Editing a minibinder against the chaperone modulatory protein CbpM

The target, CbpM from Gammaproteobacteria: MVMSADITTIVIEEHQLSETEAWLSLNELCERCGLEPPLLIELVDIGLITPSVVASDQWRFRTTAVPALHQALRLRRELELDWQGVAVAMDLMAQLRELRQQVDSLQRQLGARQVPSDS

The starting minibinder, 91 residues long: ERRERRLRAFRRLRAAFDAERAEILEAAAGSSEEGPIVDVLEQLEILLDYLFFRALPPDGNPEARREWRREHGPPPPEAVRRFLARRRRRA

The modelled site on CbpM was mostly helical. It ran from Glu78 and Leu79 through a short loop, Glu80 to Asp82, and along a helical stretch from Gln84 to Gln107, where leucines and valines lay among polar residues. The target's Asp45 to Leu48 segment and amino terminus completed it. All structures and changes in binding described here were predicted by computation, and none was observed experimentally.

1. The first step combined p.Phe10Trp in the binder's helix 1, p.Pro62Glu in helix 3 and p.Ala91Arg at the tail. The starting design could not be placed reliably on CbpM, so the old residues had no contacts to compare. The calculation favored the trio, which became the current lead. Trp10 lay against target Leu79 and Leu81 and hydrogen-bonded to the Leu79 backbone, Arg91 bonded to the backbone of target Asp45, and Glu62 found no lasting partner. Either new attachment could have helped settle the binder.

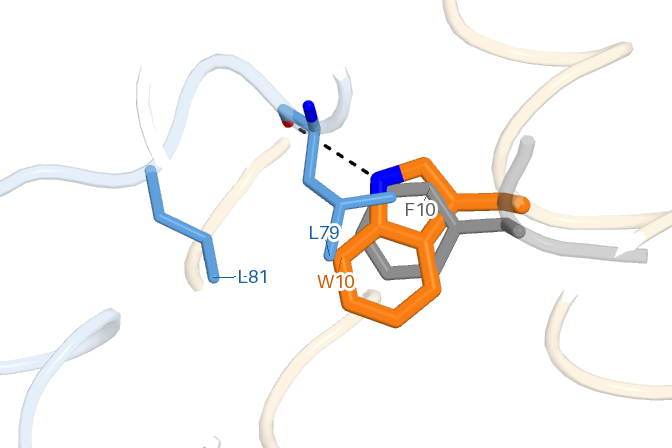
The p.Phe10Trp edit beside target Leu79 and Leu81, with the old side chain gray, the new one orange and target residues blue. Dashes in these pictures mark polar contacts in a single prediction; the discussion ignores those that don't recur across predictions.

2. Next, p.Arg91Asn replaced the tail arginine that rested on target Asp45 and bonded to its backbone. The calculation was indifferent, and the current lead stayed. Asn91 made no steady contact, while binder Arg87 lost its hydrogen bond to target Ile46 and binder Arg90 its salt bridge to target Asp91. These tail contacts apparently counted for little.

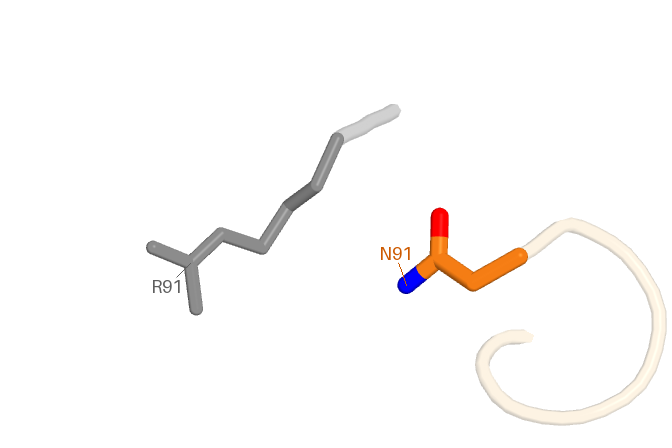
The p.Arg91Asn edit, with the old binder superposed on the new pose and no target residue near enough to draw.

3. In helix 1, p.Leu13Met changed a residue that grazed target Leu79 and Met93, and p.Glu20Leu one that touched target Leu96 and formed a salt bridge with Arg100. The pair was disfavored and dropped. No dependable pose remained. Losing the charge partner for target Arg100 was a plausible cause, although the methionine could have contributed.

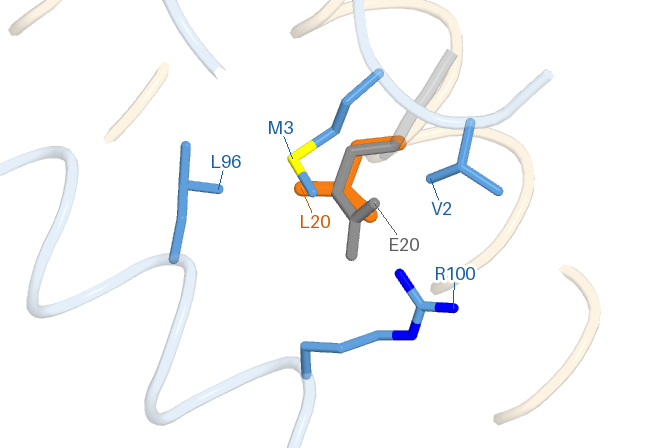
The p.Glu20Leu edit with target Val2, Met3, Leu96 and Arg100.

4. This step joined p.Trp10Phe and p.Leu13Phe with p.Glu33Leu in helix 2. On the target, Trp10 had engaged Leu79 and Leu81, Leu13 had brushed Leu79 and Met93, and Glu33 had leaned on Leu106. The calculation disfavored the set. Phe10 kept only its packing against target Leu79, Phe13 met target Leu75, Leu79 and Met93, and Leu33 still reached target Leu106. Binder Arg6 and Arg87 slipped off target Leu79 and Val88, respectively. The extra packing at position 13 seemingly could not offset the losses.

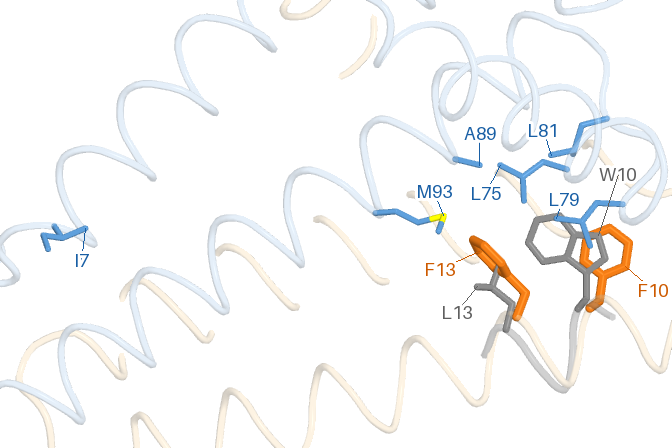
The p.Leu13Phe and p.Trp10Phe edits among target Ile7, Leu75, Leu79, Leu81, Ala89 and Met93.

5. Here p.Arg12Phe in helix 1 accompanied p.Leu48Asp and p.Arg54Ser in helix 2. Arg12 had paired with target Asp6 and Arg54 with target Asp82, while Leu48 just reached target Leu92. This combination was strongly disfavored, and the binder no longer docked convincingly. Removing the salt bridges could have explained that, as could putting a carboxylate beside a hydrophobic surface.

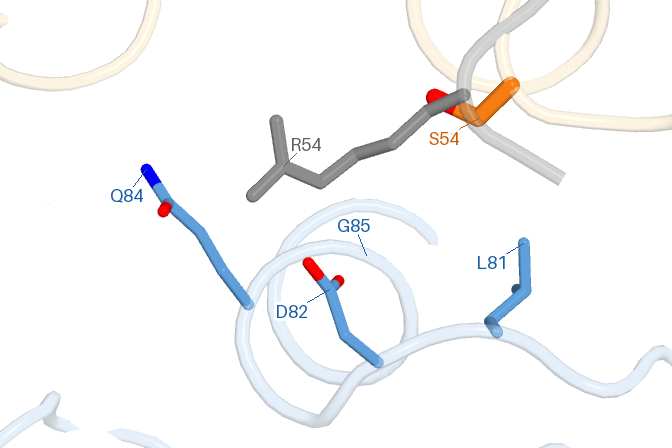
The p.Arg54Ser edit with target Leu81, Asp82, Gln84 and Gly85.

6. The edit p.Ala16Val enlarged a helix 1 residue that had no stable target contact. With no clear preference from the calculation, the current lead stood. Val16 reached target Ile7 and binder Leu48 settled against target Leu92, but binder Arg87 left target Val88. The gains and the loss may have cancelled.

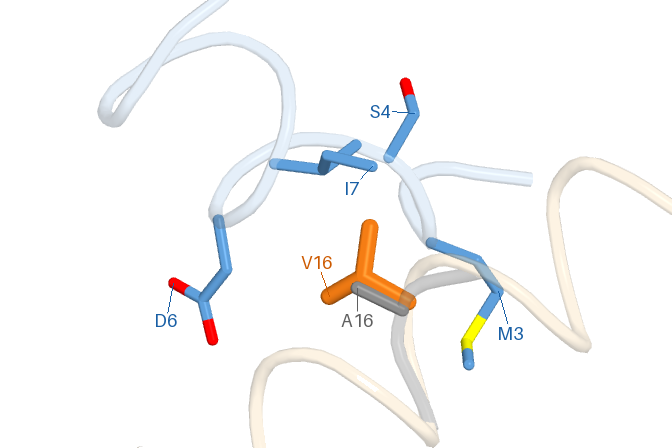
The p.Ala16Val edit near target Met3, Ser4, Asp6 and Ile7.

7. With p.Leu48Tyr, an aromatic ring replaced the helix 2 leucine that lightly touched target Leu92. The calculation disfavored it, and the pose became uncertain. Tyrosine may have been too bulky or too polar there. A preference for a moderate hydrophobic side chain would also fit the aspartate in step 5.

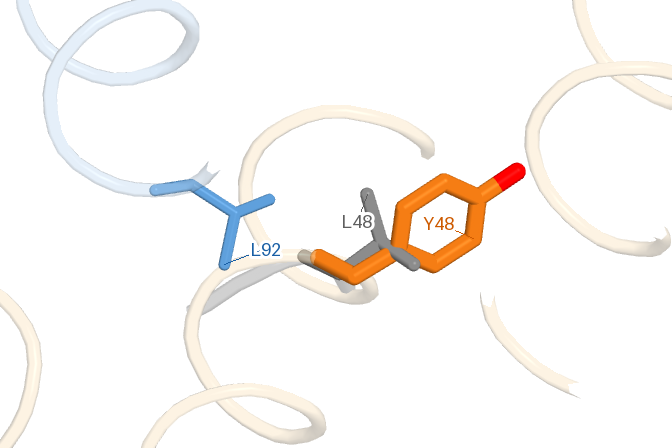
The p.Leu48Tyr edit beside target Leu92.

8. Near the start of helix 1, p.Arg6Leu replaced an arginine that lay across target Leu79 and Glu80 and formed a salt bridge with the latter. It was favored by the calculation and entered the current lead. Leu6 packed against the same residues without the bridge, while binder Phe83 eased away from target Asp91. Nonpolar cover for this patch probably mattered more than the charge pair.

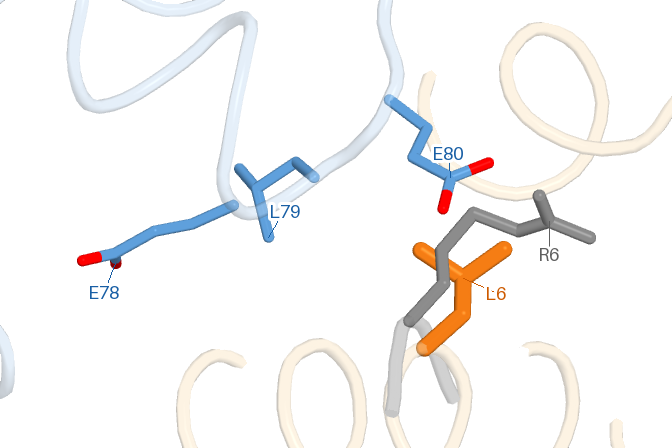
The p.Arg6Leu edit with target Glu78, Leu79 and Glu80.

9. Now p.Trp10Phe came alone, at the residue that spanned target Leu79 and Leu81 and bonded to the Leu79 backbone. The calculation disfavored it heavily, and no reliable pose survived. Phenylalanine has a smaller ring and lacks the indole NH, so it probably could supply neither the reach nor the hydrogen bond. This isolated the importance of Trp10, which steps 1 and 4 had only suggested.

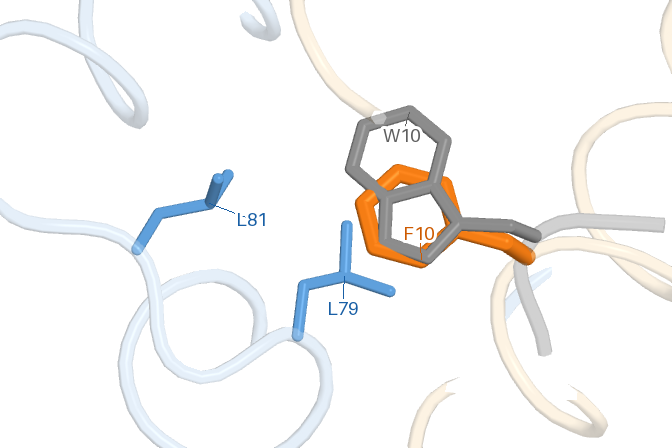
The p.Trp10Phe edit beside target Leu79 and Leu81.

10. This step paired p.Ala9Arg in helix 1 with p.Val40Gln in helix 2. Ala9 had skimmed target Glu78 and Leu79, and Val40 had rested on target Leu99. Favored by the calculation, the pair was carried forward. Arg9 lay along target Glu78 and bonded to its backbone, while Gln40 kept the Leu99 contact and added a hydrogen bond to target Gln95. Both longer side chains seemed to combine packing with a polar link, so neither could take sole credit.

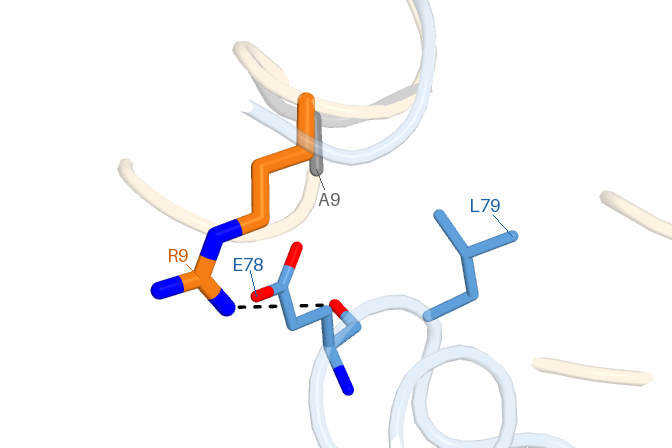
The p.Ala9Arg edit with target Glu78 and Leu79.

11. Then came p.Arg9Phe, with p.Leu44Ile in helix 2 and p.Arg86Phe in helix 4. Arg9 had held target Glu78, Leu44 had sat among target Leu92, Gln95 and Leu96, and Arg86 had no regular partner. The result was strongly disfavored. The pose shifted, with Phe9 on target Leu79, Ile44 additionally touching target Leu99, and Phe86 unengaged. The hydrogen bonds from binder positions 9 and 10 to the target backbone vanished, as did helix 1 packing from Glu20 and Ala27. Displacement of that helix was the likely problem, whichever edit caused it.

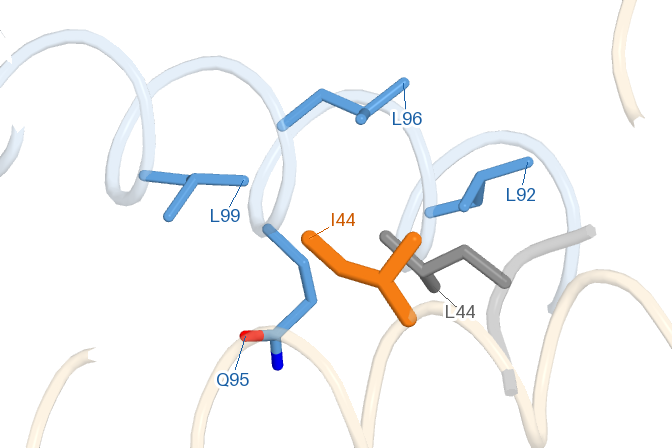
The p.Leu44Ile edit among target Leu92, Gln95, Leu96 and Leu99.

12. In helix 4, p.Phe83Tyr added a hydroxyl to a ring that made only glancing contact with target Asp91 and Gln95. The calculation favored this edit, and it was kept. Tyr83 hydrogen-bonded to target Asp91 and packed against it and Val88, while binder Leu13 closed onto target Leu79. The hydroxyl probably anchored a previously loose ring.

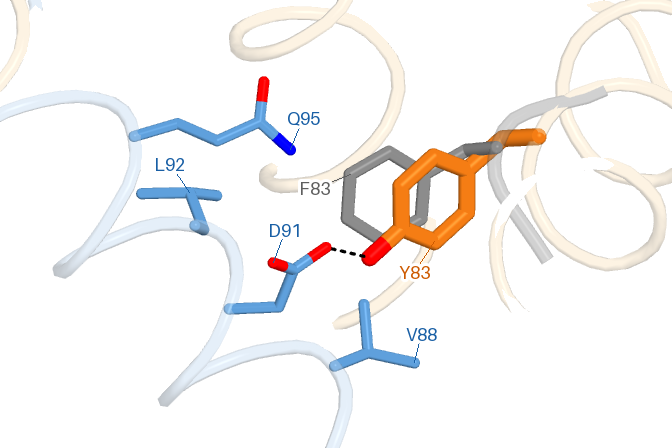
The p.Phe83Tyr edit with target Val88, Asp91, Leu92 and Gln95.

13. The edits p.Ala29Arg, in the loop after helix 1, and p.Ile46Trp, in helix 2, changed residues without steady target contacts. They were favored and joined the current lead. Neither new side chain engaged CbpM. Elsewhere, binder Phe17 gained packing on target Leu92 and binder Ile24 on target Leu96, while binder Glu20 lost its packing on target Arg100. The effect may have been indirect, since contacts at the edited positions did not explain it.

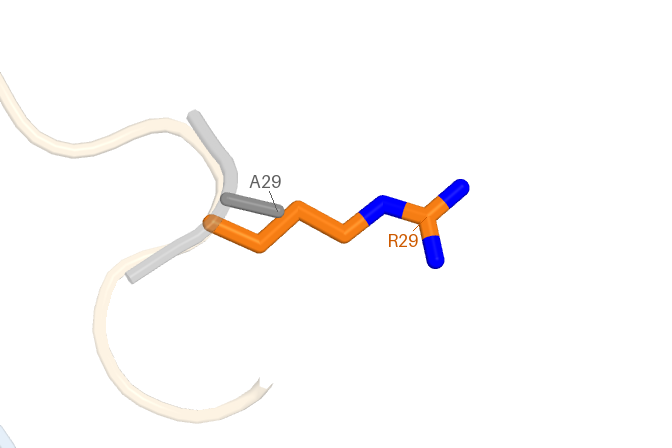
The p.Ala29Arg edit, with no target residue close enough to show.

14. Two arginines without lasting target contacts were changed by p.Arg21Lys in helix 1 and p.Arg81Gln in helix 4. The calculation saw little difference, so neither was retained. The replacements also stayed unengaged. The packing just gained by binder Phe17 and Ile24 disappeared, which cast doubt on it as the explanation for step 13.

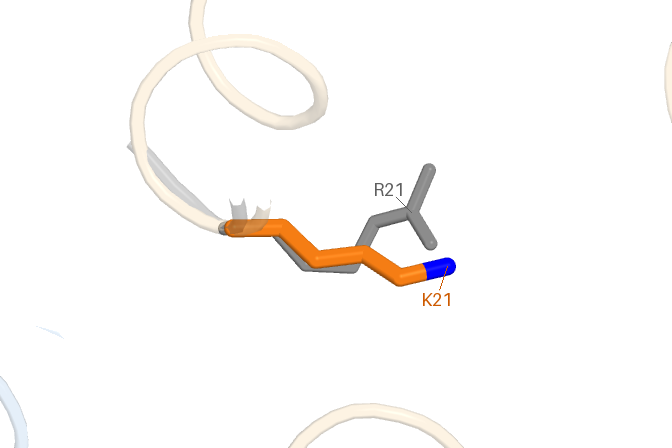
The p.Arg21Lys edit, with no target residue within drawing range.

15. Next were p.Ala15Ser in helix 1 and p.Leu56Met in the loop after helix 2, where neither old residue held the target. The outcome was essentially level, leaving the current lead in place. Neither new residue found a partner, and binder Glu20 regained packing on target Arg100 without evident benefit.

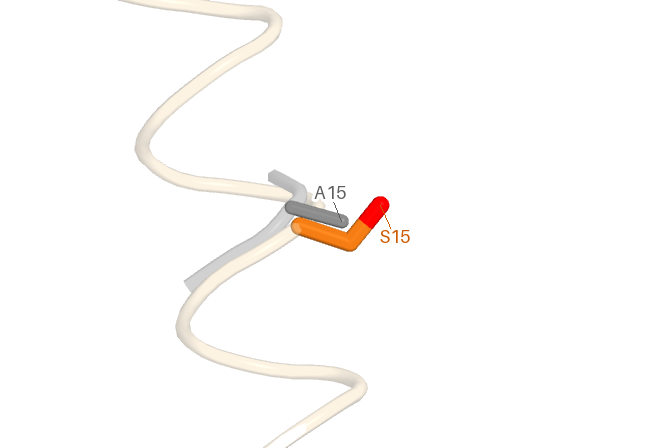
The p.Ala15Ser edit, with no target residue near enough to appear.

16. Late in helix 1, p.Ala27Gly removed a methyl group that sat against target Val103 and Gln107. It was neither favored nor disfavored, and alanine stayed. Gly27 scarcely reached those residues, binder Glu20 gained packing on target Arg100, and binder Arg87 lost its bond to target Gly47. The small alanine contact appeared dispensable.

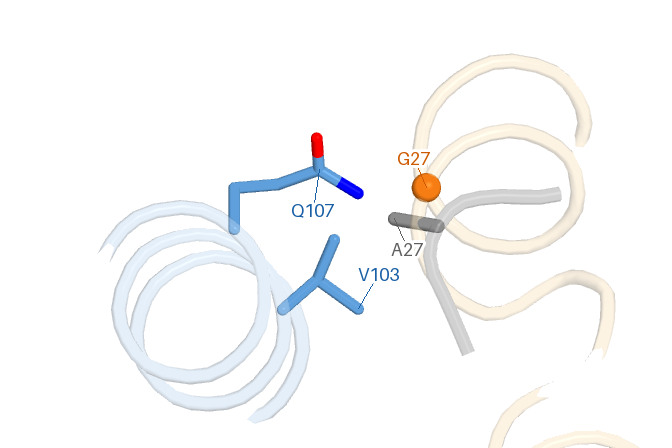
The p.Ala27Gly edit beside target Val103 and Gln107.

17. The edit p.Val38Ala trimmed a helix 2 residue with no persistent target contact. The calculation rated it about even with the current lead, which was retained. Ala38 was likewise unengaged, and the loss of binder Phe17's packing on target Leu92 again seemed to cost little.

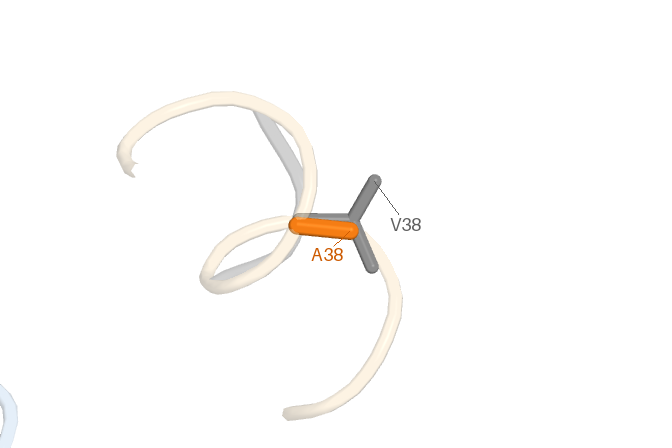
The p.Val38Ala edit, with no target residue close enough to draw.

18. In helix 4, p.Leu84Val shortened a side chain that grazed target Val88. This was disfavored by the calculation. Val84 lost the contact, binder Arg87 its bond to target Ile46, and binder Arg91 its packing on target Gly47, although binder Glu20 gained packing on target Ile12 and Arg100. Valine, beta-branched and less suited to helices, may have unsettled helix 4.

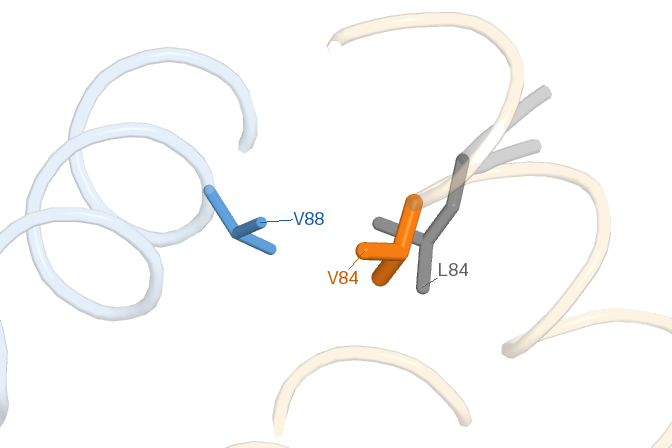
The p.Leu84Val edit beside target Val88.

19. This step combined p.Arg3Glu in helix 1 with p.Pro76Ala in the loop before helix 4, neither position being in steady touch with CbpM. The calculation disfavored the pair. The new residues stayed unengaged, but binder Phe17 lost target Leu92, and binder Ile24 lost target Leu96 and Leu99. Altered charge or loop flexibility might have acted at a distance, but the cause remained unclear.

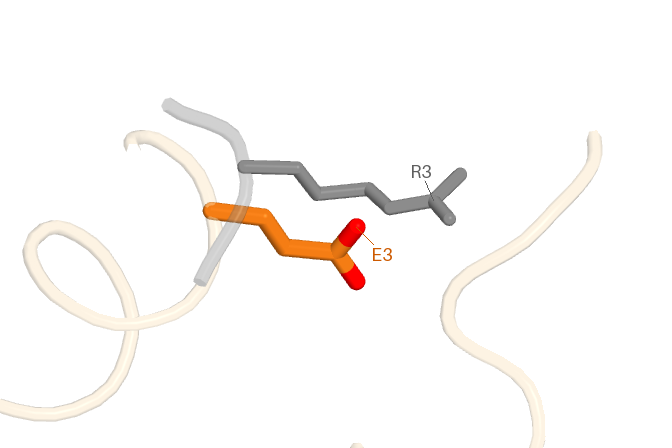
The p.Arg3Glu edit, with no target residue in drawing range.

The best design overall came from step 13 and was strongly favored over the start, with a confidently predicted interface. It carried p.Arg6Leu, p.Ala9Arg, p.Phe10Trp, p.Ala29Arg, p.Val40Gln, p.Ile46Trp, p.Pro62Glu, p.Phe83Tyr and p.Ala91Arg.

Its sequence: ERRERLLRRWRRLRAAFDAERAEILEAARGSSEEGPIVDQLEQLEWLLDYLFFRALPPDGNEEARREWRREHGPPPPEAVRRYLARRRRRR

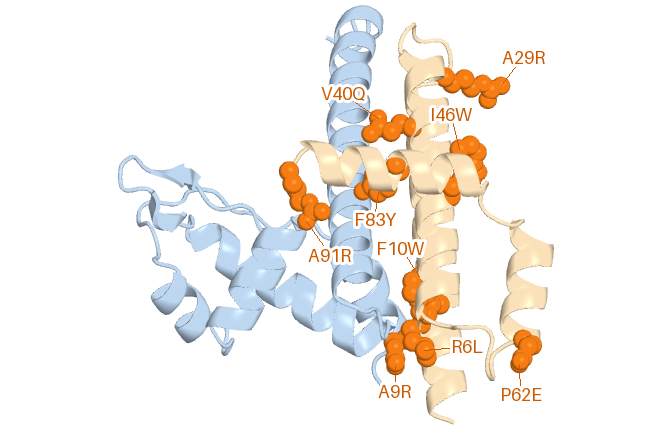
The whole final complex, with the target pale blue, the binder pale orange and side chains that differ from the start as orange spheres.

The predictions favored a binder that covered CbpM's hydrophobic surface and made hydrogen bonds along its edges. The clearest preference was for tryptophan at binder position 10, spanning target Leu79 and Leu81 and bonding to the backbone. Single edits also supported leucine at position 6, tyrosine at 83 facing target Asp91, and keeping the leucines at 48 and 84. In the final model, binder Phe17, Ile24, Ile37, Leu41 and Leu44 supplied nonpolar cover for the target's Leu92, Leu96 and Leu99 stripe. Support for binder Arg9 and Gln40, and for Glu20 and Arg54 opposite target Arg100 and Asp82, came only from combined edits.

The predictions argued against phenylalanine at binder position 10, bulky or polar replacements at 48 and valine at 84, and less certainly against removing the salt bridges at 20 and 54. They were largely indifferent to the contacts at positions 16, 27 and 91, so an additional contact did not by itself mean better predicted binding.